An exposed strand on a protein poses a mixed chemical problem: its backbone needs hydrogen-bond partners, while the side chains around it may be oily or charged. At this site on bacterial putative pterin-4-alpha-carbinolamine dehydratase 1, aromatic rings lie toward one end of the strand, with histidines and lysines toward the other. The binder is an 86-residue minibinder.

Target sequence: MSEKLESQTCTPCRGGIPPLERAEAEALLVETPGWTLADDAGRLERSFTFRNFAQALEFVSGVGRLAEEQGHHPEISFGWGHATVSWRTKKIKGLHRNDFVMAAKTSELAAGMTQG

Starting binder: SSLSIVFRYEEDADGKIKPFIDFTLTFPDDDEFNFTIRFDDDDDEDDSNYFRELQRAFREFAKANGVSDEEFDRAFSSAKITRSFG

Computed backbone of the complex, before any changes:
């Protein structure tokens, strides 16, 4: 409770553990407003809008740098003025707490761009 | 790590063809860095600047993961979108 998700770091996931159950994912989802559960609670997803392609690419590039930093990588769809970011943990075929940490960091990045 | 760049298209509800590029870096541990770029075909902007910015960003990620510039150039050139519509 004392540390916000966006301030945390991803921890290594070794696989061989079950993904978060829906109830667990929904509890964490409360801490990532704007994100939705998809694929039967196996994936987190959020769409973002921007003024143009340059801003979308800047955002996507920033998410990419976060992914390299944390060692956990997203699926991203983007084009002129929009991006949709998806997080999941393929090793466990579902969601891990890391996915919510990354979702929170993604939201913080977007807020810094749209508010500035 | 291995790089894959794929051209594909989808038909929208109005029957229009929408081109996409899928950019995927695949890691040995099943993790993937996956991008799908959707092009807006009603934009009159210069496409060369669009591809240049894409190339720069994705080359940076590919290089960080051990994909040489030569390897990237081959893959990205094959993914180039041609705007010539007869």

Every structure and every effect on binding described here is computed by a prediction model, not measured.

At the start, the binder's third strand pairs with the backbone of target P74, I76 and F78, and its first helix covers the neighbouring surface. All swaps are in the binder. Each mutant is made from, and compared with, the template, meaning the best design so far.

## Mutant 1

Is N34→V predicted to bind worse than the starting template?

Result: No, they are comparable, and the template stays. Either residue pairs with the backbone of target P74 and I76 and rests against target E75. Such main-chain hydrogen bonds can survive a change of side chain.

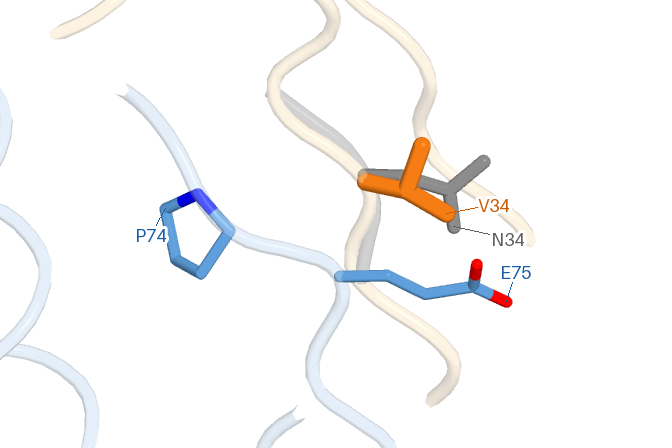
N34→V beside target P74 and E75, with the old side chain gray, the new one orange and target residues blue. Dashes in these pictures mark polar contacts in a single prediction; some don't hold up in repeat predictions, and the text doesn't count them.

## Mutant 2

Are D29→Q, N34→D and R38→A together bad news for binding?

Result: Yes, predicted binding is far worse, and the swaps are dropped. In the template, binder D29 forms a salt bridge with target K91, N34 lies against target E75, and R38 hydrogen-bonds to target H82. The mutant cannot be placed reliably. Removing two charged side chains and putting an acid beside target E75 could all contribute.

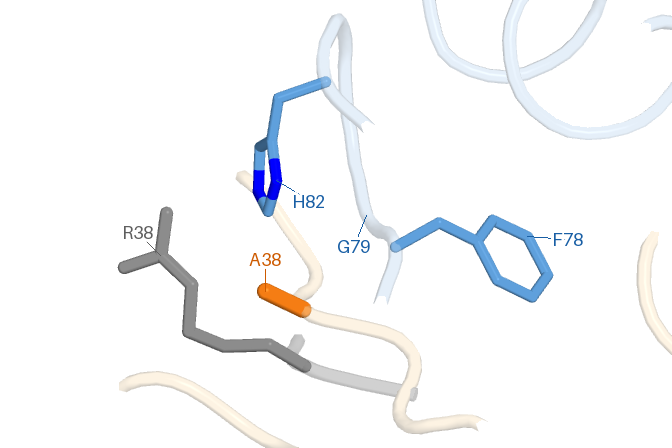
R38→A with target F78, G79 and H82.

## Mutant 3

Would F33→L with N34→V likely compromise the hold on the target?

Result: Unlikely; the predicted hold tightens, and this becomes the template. On the pairing strand, binder F33 touches target G64, A67, E68, H73 and P74, whereas leucine keeps only H73 and P74. Binder V34 preserves the backbone pairing. Since N34→V alone changes little, the gain probably depends on leucine, which may fit more easily despite touching less.

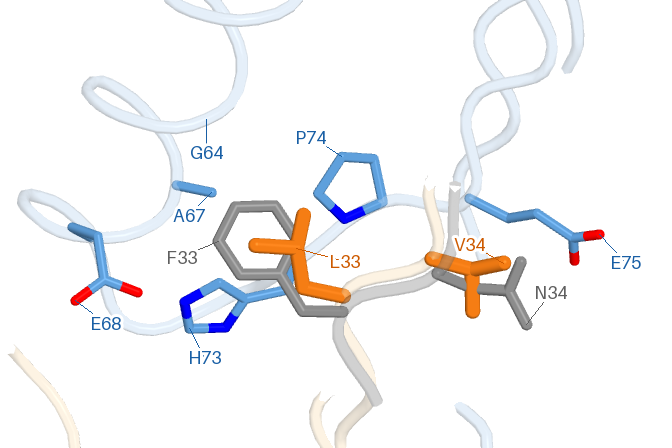
F33→L and N34→V with target G64, A67, E68, H73, P74 and E75.

## Mutant 4

Is the mutant with E32→N, F35→Y and D40→W a poorer binder than the template?

Result: Yes, it is predicted to be far poorer and is discarded. No dependable bound arrangement emerges. In the template, binder E32 pairs with the charge of target K90, F35 lies on target I76 and F78, and loop residue D40 grazes target W80. A hydroxyl in that oily patch could be costly, but the three effects cannot be separated.

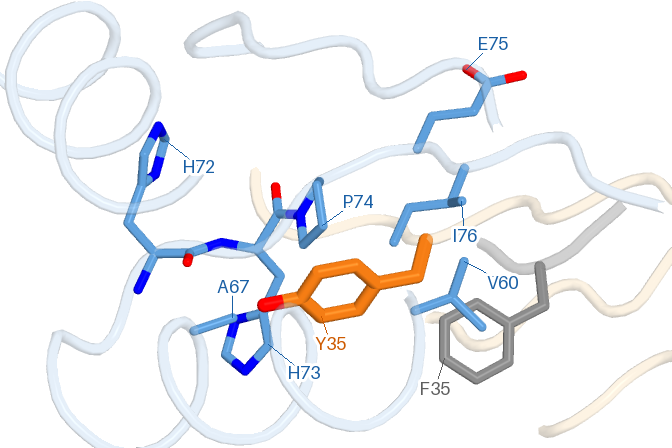
F35→Y laid onto the template's pose, near target V60, H72, P74 and I76.

## Mutant 5

Is binding enhanced by E60→D?

Result: No, modelled binding is essentially unaltered, so the template stands. Neither acid at this helix position makes lasting contact with the target, which may explain why shortening it matters little.

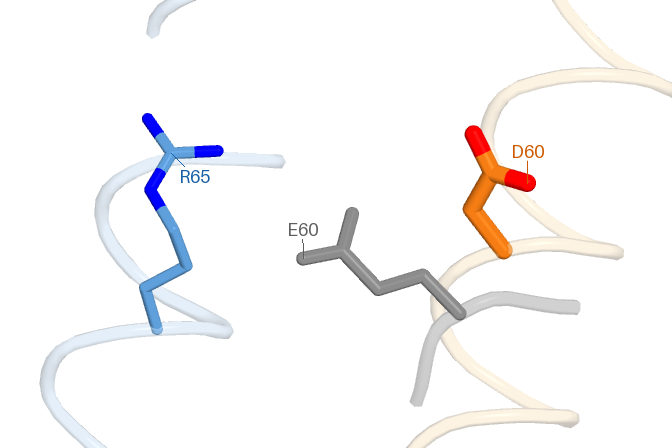
E60→D with target R65.

## Mutant 6

Is the mutant with D29→P, E32→M and Y50→F worse at binding than the template?

Result: Yes, far worse in the prediction, and it is set aside. Proline loses the binder loop's salt bridge to target K91, and methionine touches target K90 without pairing with its charge. Binder F50 keeps tyrosine's contacts with target F53 and W80. Losing both salt bridges is a plausible cause, although proline may also distort the loop, and binder N65 loses its hydrogen bond to target E68.

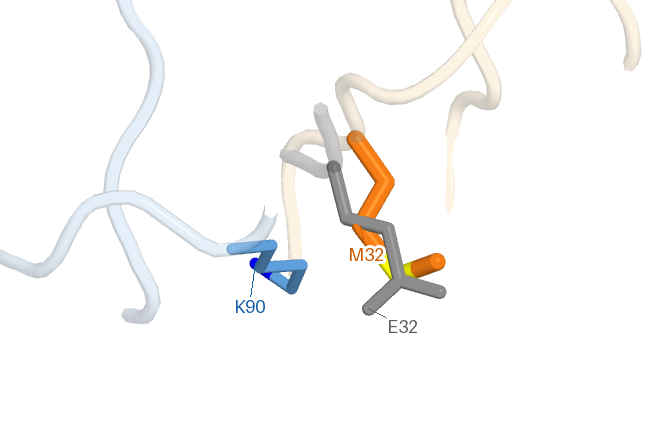
E32→M beside target K90.

## Mutant 7

Is E32→Q with L54→Q bad news for binding?

Result: Yes, computed binding falls sharply, and neither swap is kept. The model finds no convincing placement. One swap removes the charge facing target K90; the other makes a helix residue polar where it rested on target F78. Either could be responsible.

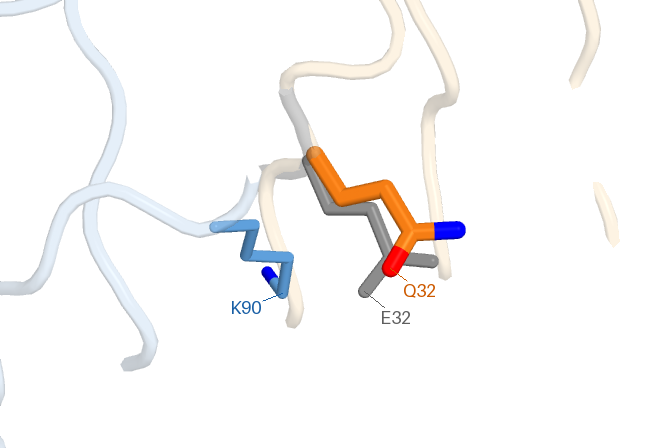
E32→Q beside target K90.

## Mutant 8

Would F27→Y, E32→R and E45→R likely compromise the hold?

Result: Unlikely; the predicted hold stays about the same, and the template is retained. Binder Y27 keeps contact with target H73 and adds hydrogen bonds to it and to target E68. Binder R32 trades the salt bridge to target K90 for one to target E75, but sits near the target's positive R88 and K90. Binder position 45 loses contact with target W80. Gains and losses may cancel.

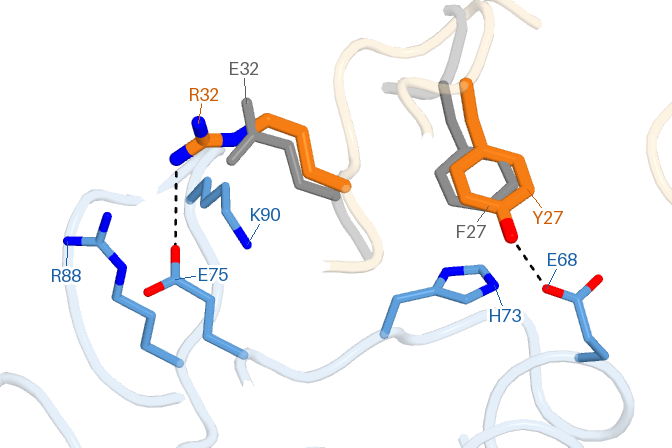
E32→R and F27→Y with target E68, H73, E75, R88 and K90.

## Mutant 9

Is the Y50→R mutant a poorer binder than the template?

Result: No, it is predicted to be equivalent, and tyrosine stays. Both side chains reach from the binder's helix to target F53 and W80. Arginine's long chain and flat tip can lie against aromatic rings, perhaps standing in for tyrosine.

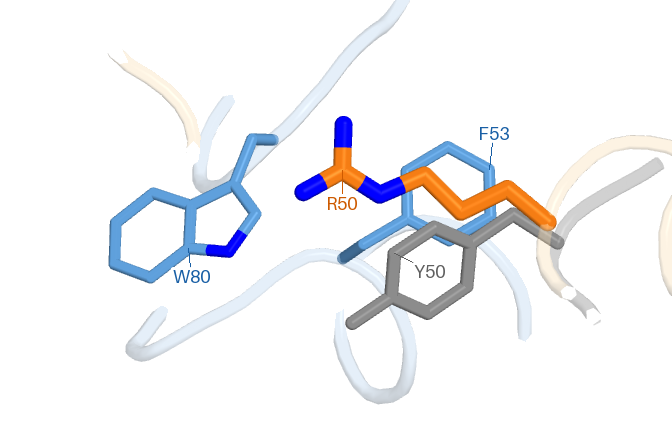
Y50→R with target F53 and W80.

## Mutant 10

Is binding enhanced by F27→M?

Result: Yes, predicted binding is enhanced, and M27 joins the template. This second-strand position touches target H73 before and after, while binder Y50 gains contact with target A54. Flexible methionine may settle against the histidine more comfortably than a rigid ring.

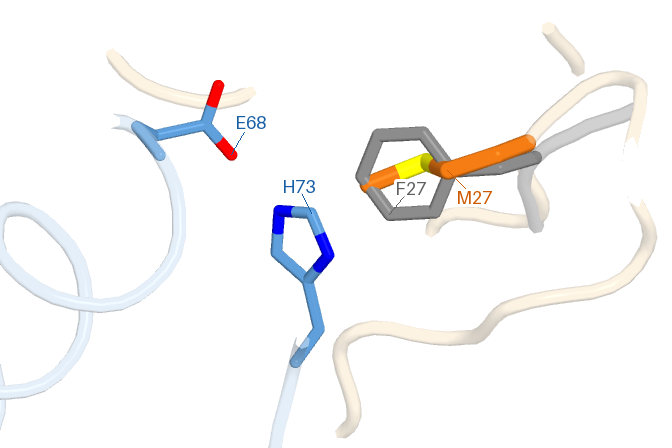
F27→M with target E68 and H73.

## Mutant 11

Is the D30→E mutant worse at binding than the template?

Result: No, the two are comparable in the model, so the template stays. Aspartate only brushes target K90, and glutamate only brushes target K91. The longer acid apparently finds no firm partner.

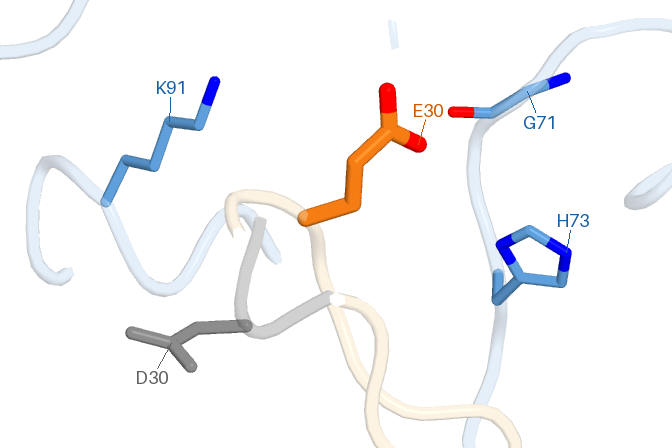
D30→E with target G71, H73 and K91.

## Mutant 12

Are F35→I, I37→A and V67→I bad news for binding?

Result: No, the prediction is good news, and all three enter the template. Binder I35 keeps the contacts with target V60, I76 and F78. Binder A37 still meets target F78 but gives up target F53, which binder F39 now touches. Binder loop position 67 has no lasting contact either way. Smaller strand side chains may seat the binder better, even though its R38 loses the hydrogen bond to target H82, but no single swap can be credited.

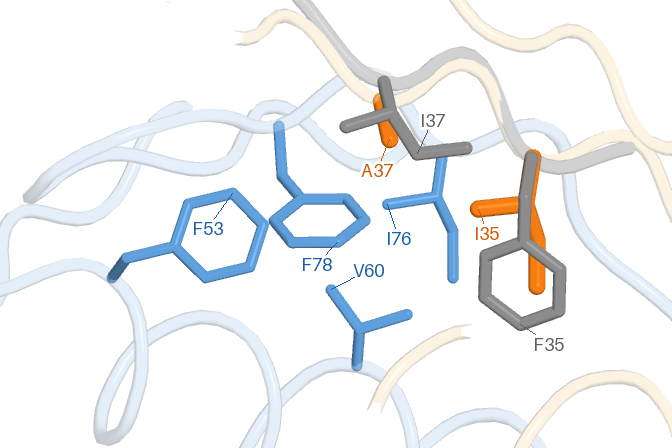
F35→I and I37→A with target F53, V60, I76 and F78.

## Mutant 13

Would P19→S with L54→T likely compromise the hold?

Result: Unlikely; the hold is predicted to tighten, and both swaps are carried forward. Binder L54 rests on target L57 and F78, whereas threonine only skims these and target F53. Binder position 19, in the second strand, makes no lasting contact before or after. The contacts do not explain the gain, though replacing proline might favor a more regular strand.

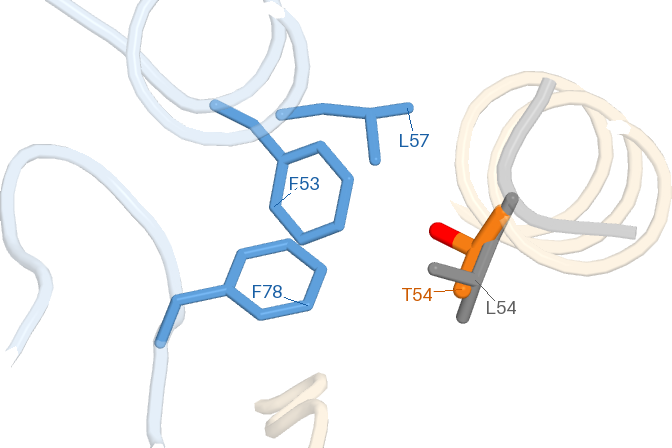
L54→T with target F53, L57 and F78.

## Mutant 14

Do R38→Y, Y50→D and E53→L make a poorer binder than the template?

Result: No, predicted binding is equivalent, and the template stands. Binder Y38 maintains the backbone bond to target F78, while D50 keeps target F53 but loses target W80. Binder position 53 hardly reaches target L57 with either side chain, so leucine probably has little surface to bury.

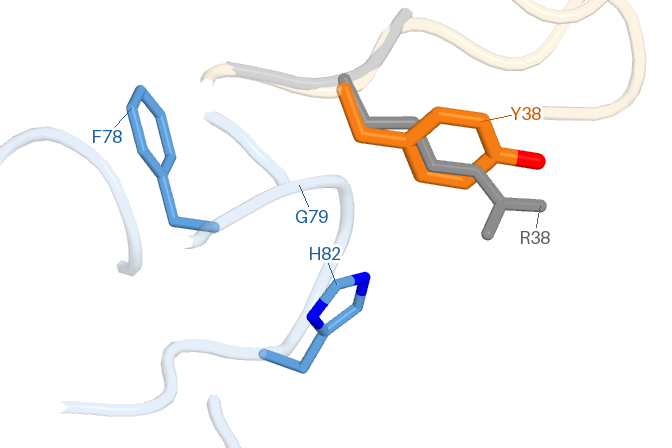
R38→Y with target F78, G79 and H82.

## Mutant 15

Is binding enhanced by D31→H with I35→L?

Result: No, predicted binding is greatly diminished, and the pair is dropped. Binder D31 hydrogen-bonds to both the backbone and side chain of target H73; histidine merely grazes target G71 and H73. Binder L35 keeps target V60 and I76 but loses F78, and the salt bridge from binder D29 to target K91 disappears. The lost polar bonds are a likely cause, though leucine's different branching may contribute.

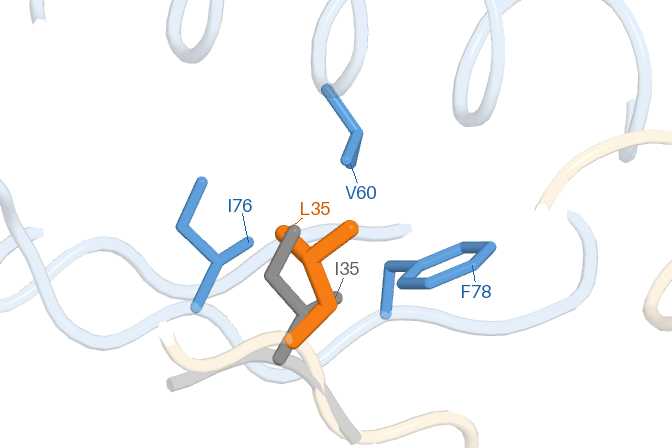
I35→L with target V60, I76 and F78.

## Mutant 16

Is the mutant with R38→Y, Y50→D and F58→L worse at binding than the template?

Result: No, computed binding is comparable, and nothing is adopted. Binder Y38 keeps its backbone bond and adds packing against target F78, G79 and H82. Meanwhile, binder D50 loses target W80 and binder I35 loses target V60 and I76, possibly offsetting that gain. Neither residue at binder position 58 steadily touches the target here.

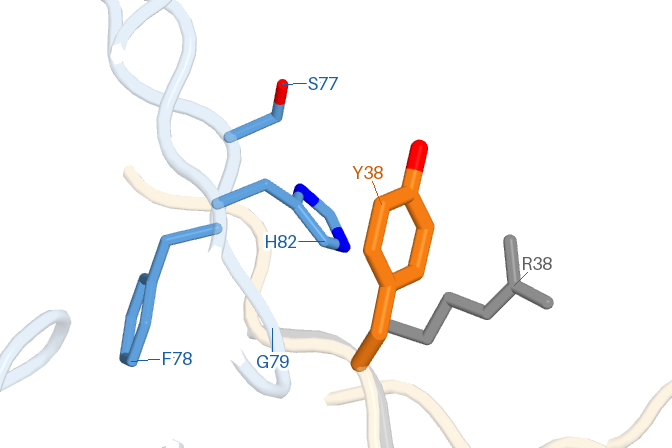
R38→Y with target S77, F78, G79 and H82.

## Mutant 17

Would R38→Y with E53→L likely compromise the hold?

Result: Unlikely; the modelled hold is about the same, and the template remains. The backbone bond to target F78 persists, as does the glancing contact with target L57. With binder Y50 intact, this suggests that Y50→D hides no benefit in mutant 14.

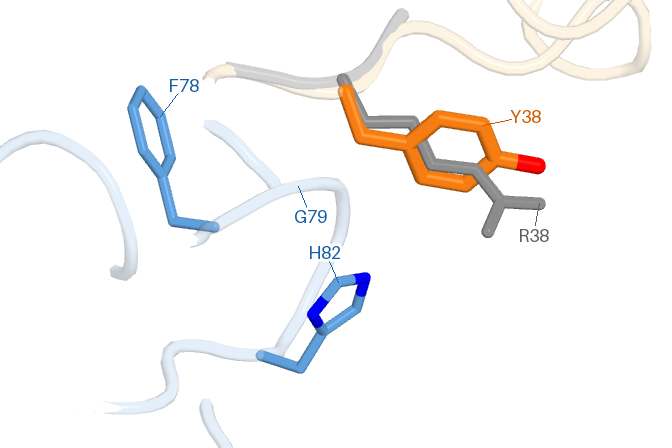
R38→Y beside target F78, G79 and H82.

## Mutant 18

Does E11→R with Y50→D make a poorer binder than the template?

Result: No, an equivalent one is predicted, and the template is unchanged. Binder position 11, in the first strand, has no lasting target contact with either charge. Binder D50 again keeps target F53 and loses W80, suggesting that the tryptophan contact is dispensable.

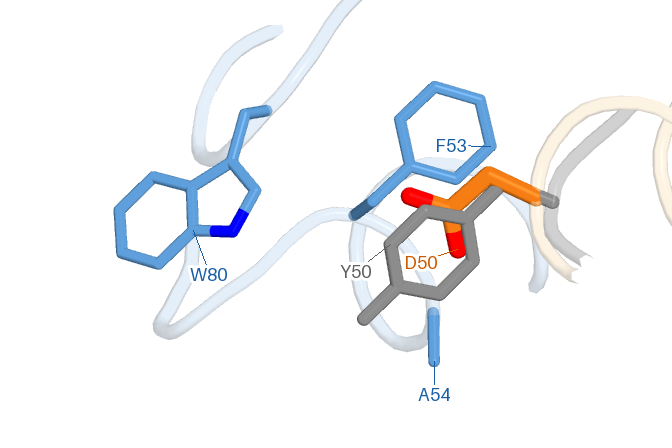
Y50→D with target F53, A54 and W80.

## Mutant 19

Is binding enhanced by T36→R with Y50→F?

Result: No, predicted binding is essentially unaltered, and neither swap is kept. Binder R36 retains the backbone pairing and the contact with target S77, adding a salt bridge to target E75. Binder F50 still meets target F53 and W80, while binder A64 loses target E68. The new salt bridge may bring little because water competes for surface charges.

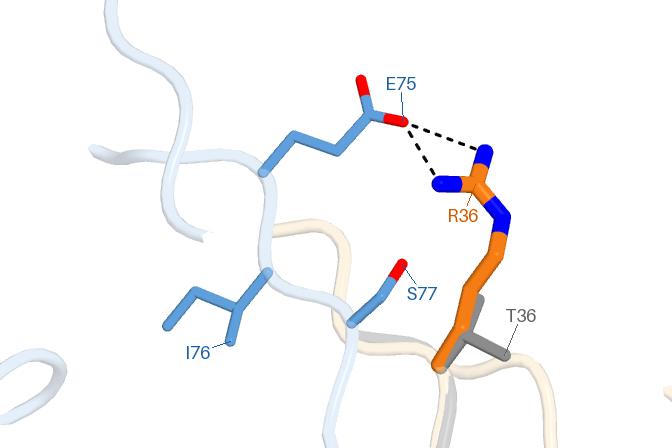
T36→R with target E75, I76 and S77.

## The design and its target

The best design overall is mutant 13, carrying P19→S, F27→M, F33→L, N34→V, F35→I, I37→A, L54→T and V67→I. It is predicted to bind far better than the start, with a confidently modelled interface.

Final binder: SSLSIVFRYEEDADGKIKSFIDFTLTMPDDDELVITARFDDDDDEDDSNYFRETQRAFREFAKANGISDEEFDRAFSSAKITRSFG

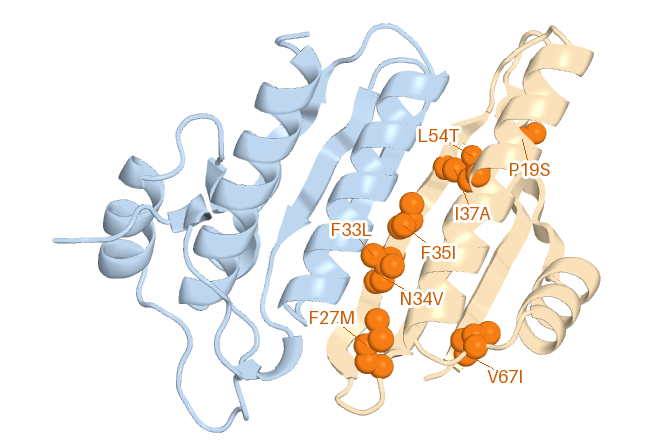
The final complex, with the target pale blue, the binder pale orange and side chains that differ from the start as orange spheres.

The predictions favor a binder strand whose positions 34, 36 and 38 pair with the backbone of target P74, I76 and F78. Side chains there have some freedom. Around them, modest nonpolar residues are favored: binder M27 and L33 against target H73, and I35 with A37, tested only as part of a group, on the patch around target F78. Binder F39 and Y50 cover target F53, with position 50 accepting varied chemistry, while binder F61, A64 and N65 meet the target's helix.

At the polar end, the predictions favor binder D31 bonded to target H73, and acids at binder 29 and 32 facing target K91 and K90. Arginine at 32 is tolerated in one combination, where it finds another charged partner.

The changes to avoid are neutralizing those binder acids, or introducing aspartate at 34, alanine at 38, tyrosine or leucine at 35, tryptophan at 40 or glutamine at 54. Each appears only alongside other swaps, so its own cost is uncertain. Overall, the predictions favor intact backbone pairing, matched charges and compact nonpolar side chains over simply touching more of the target.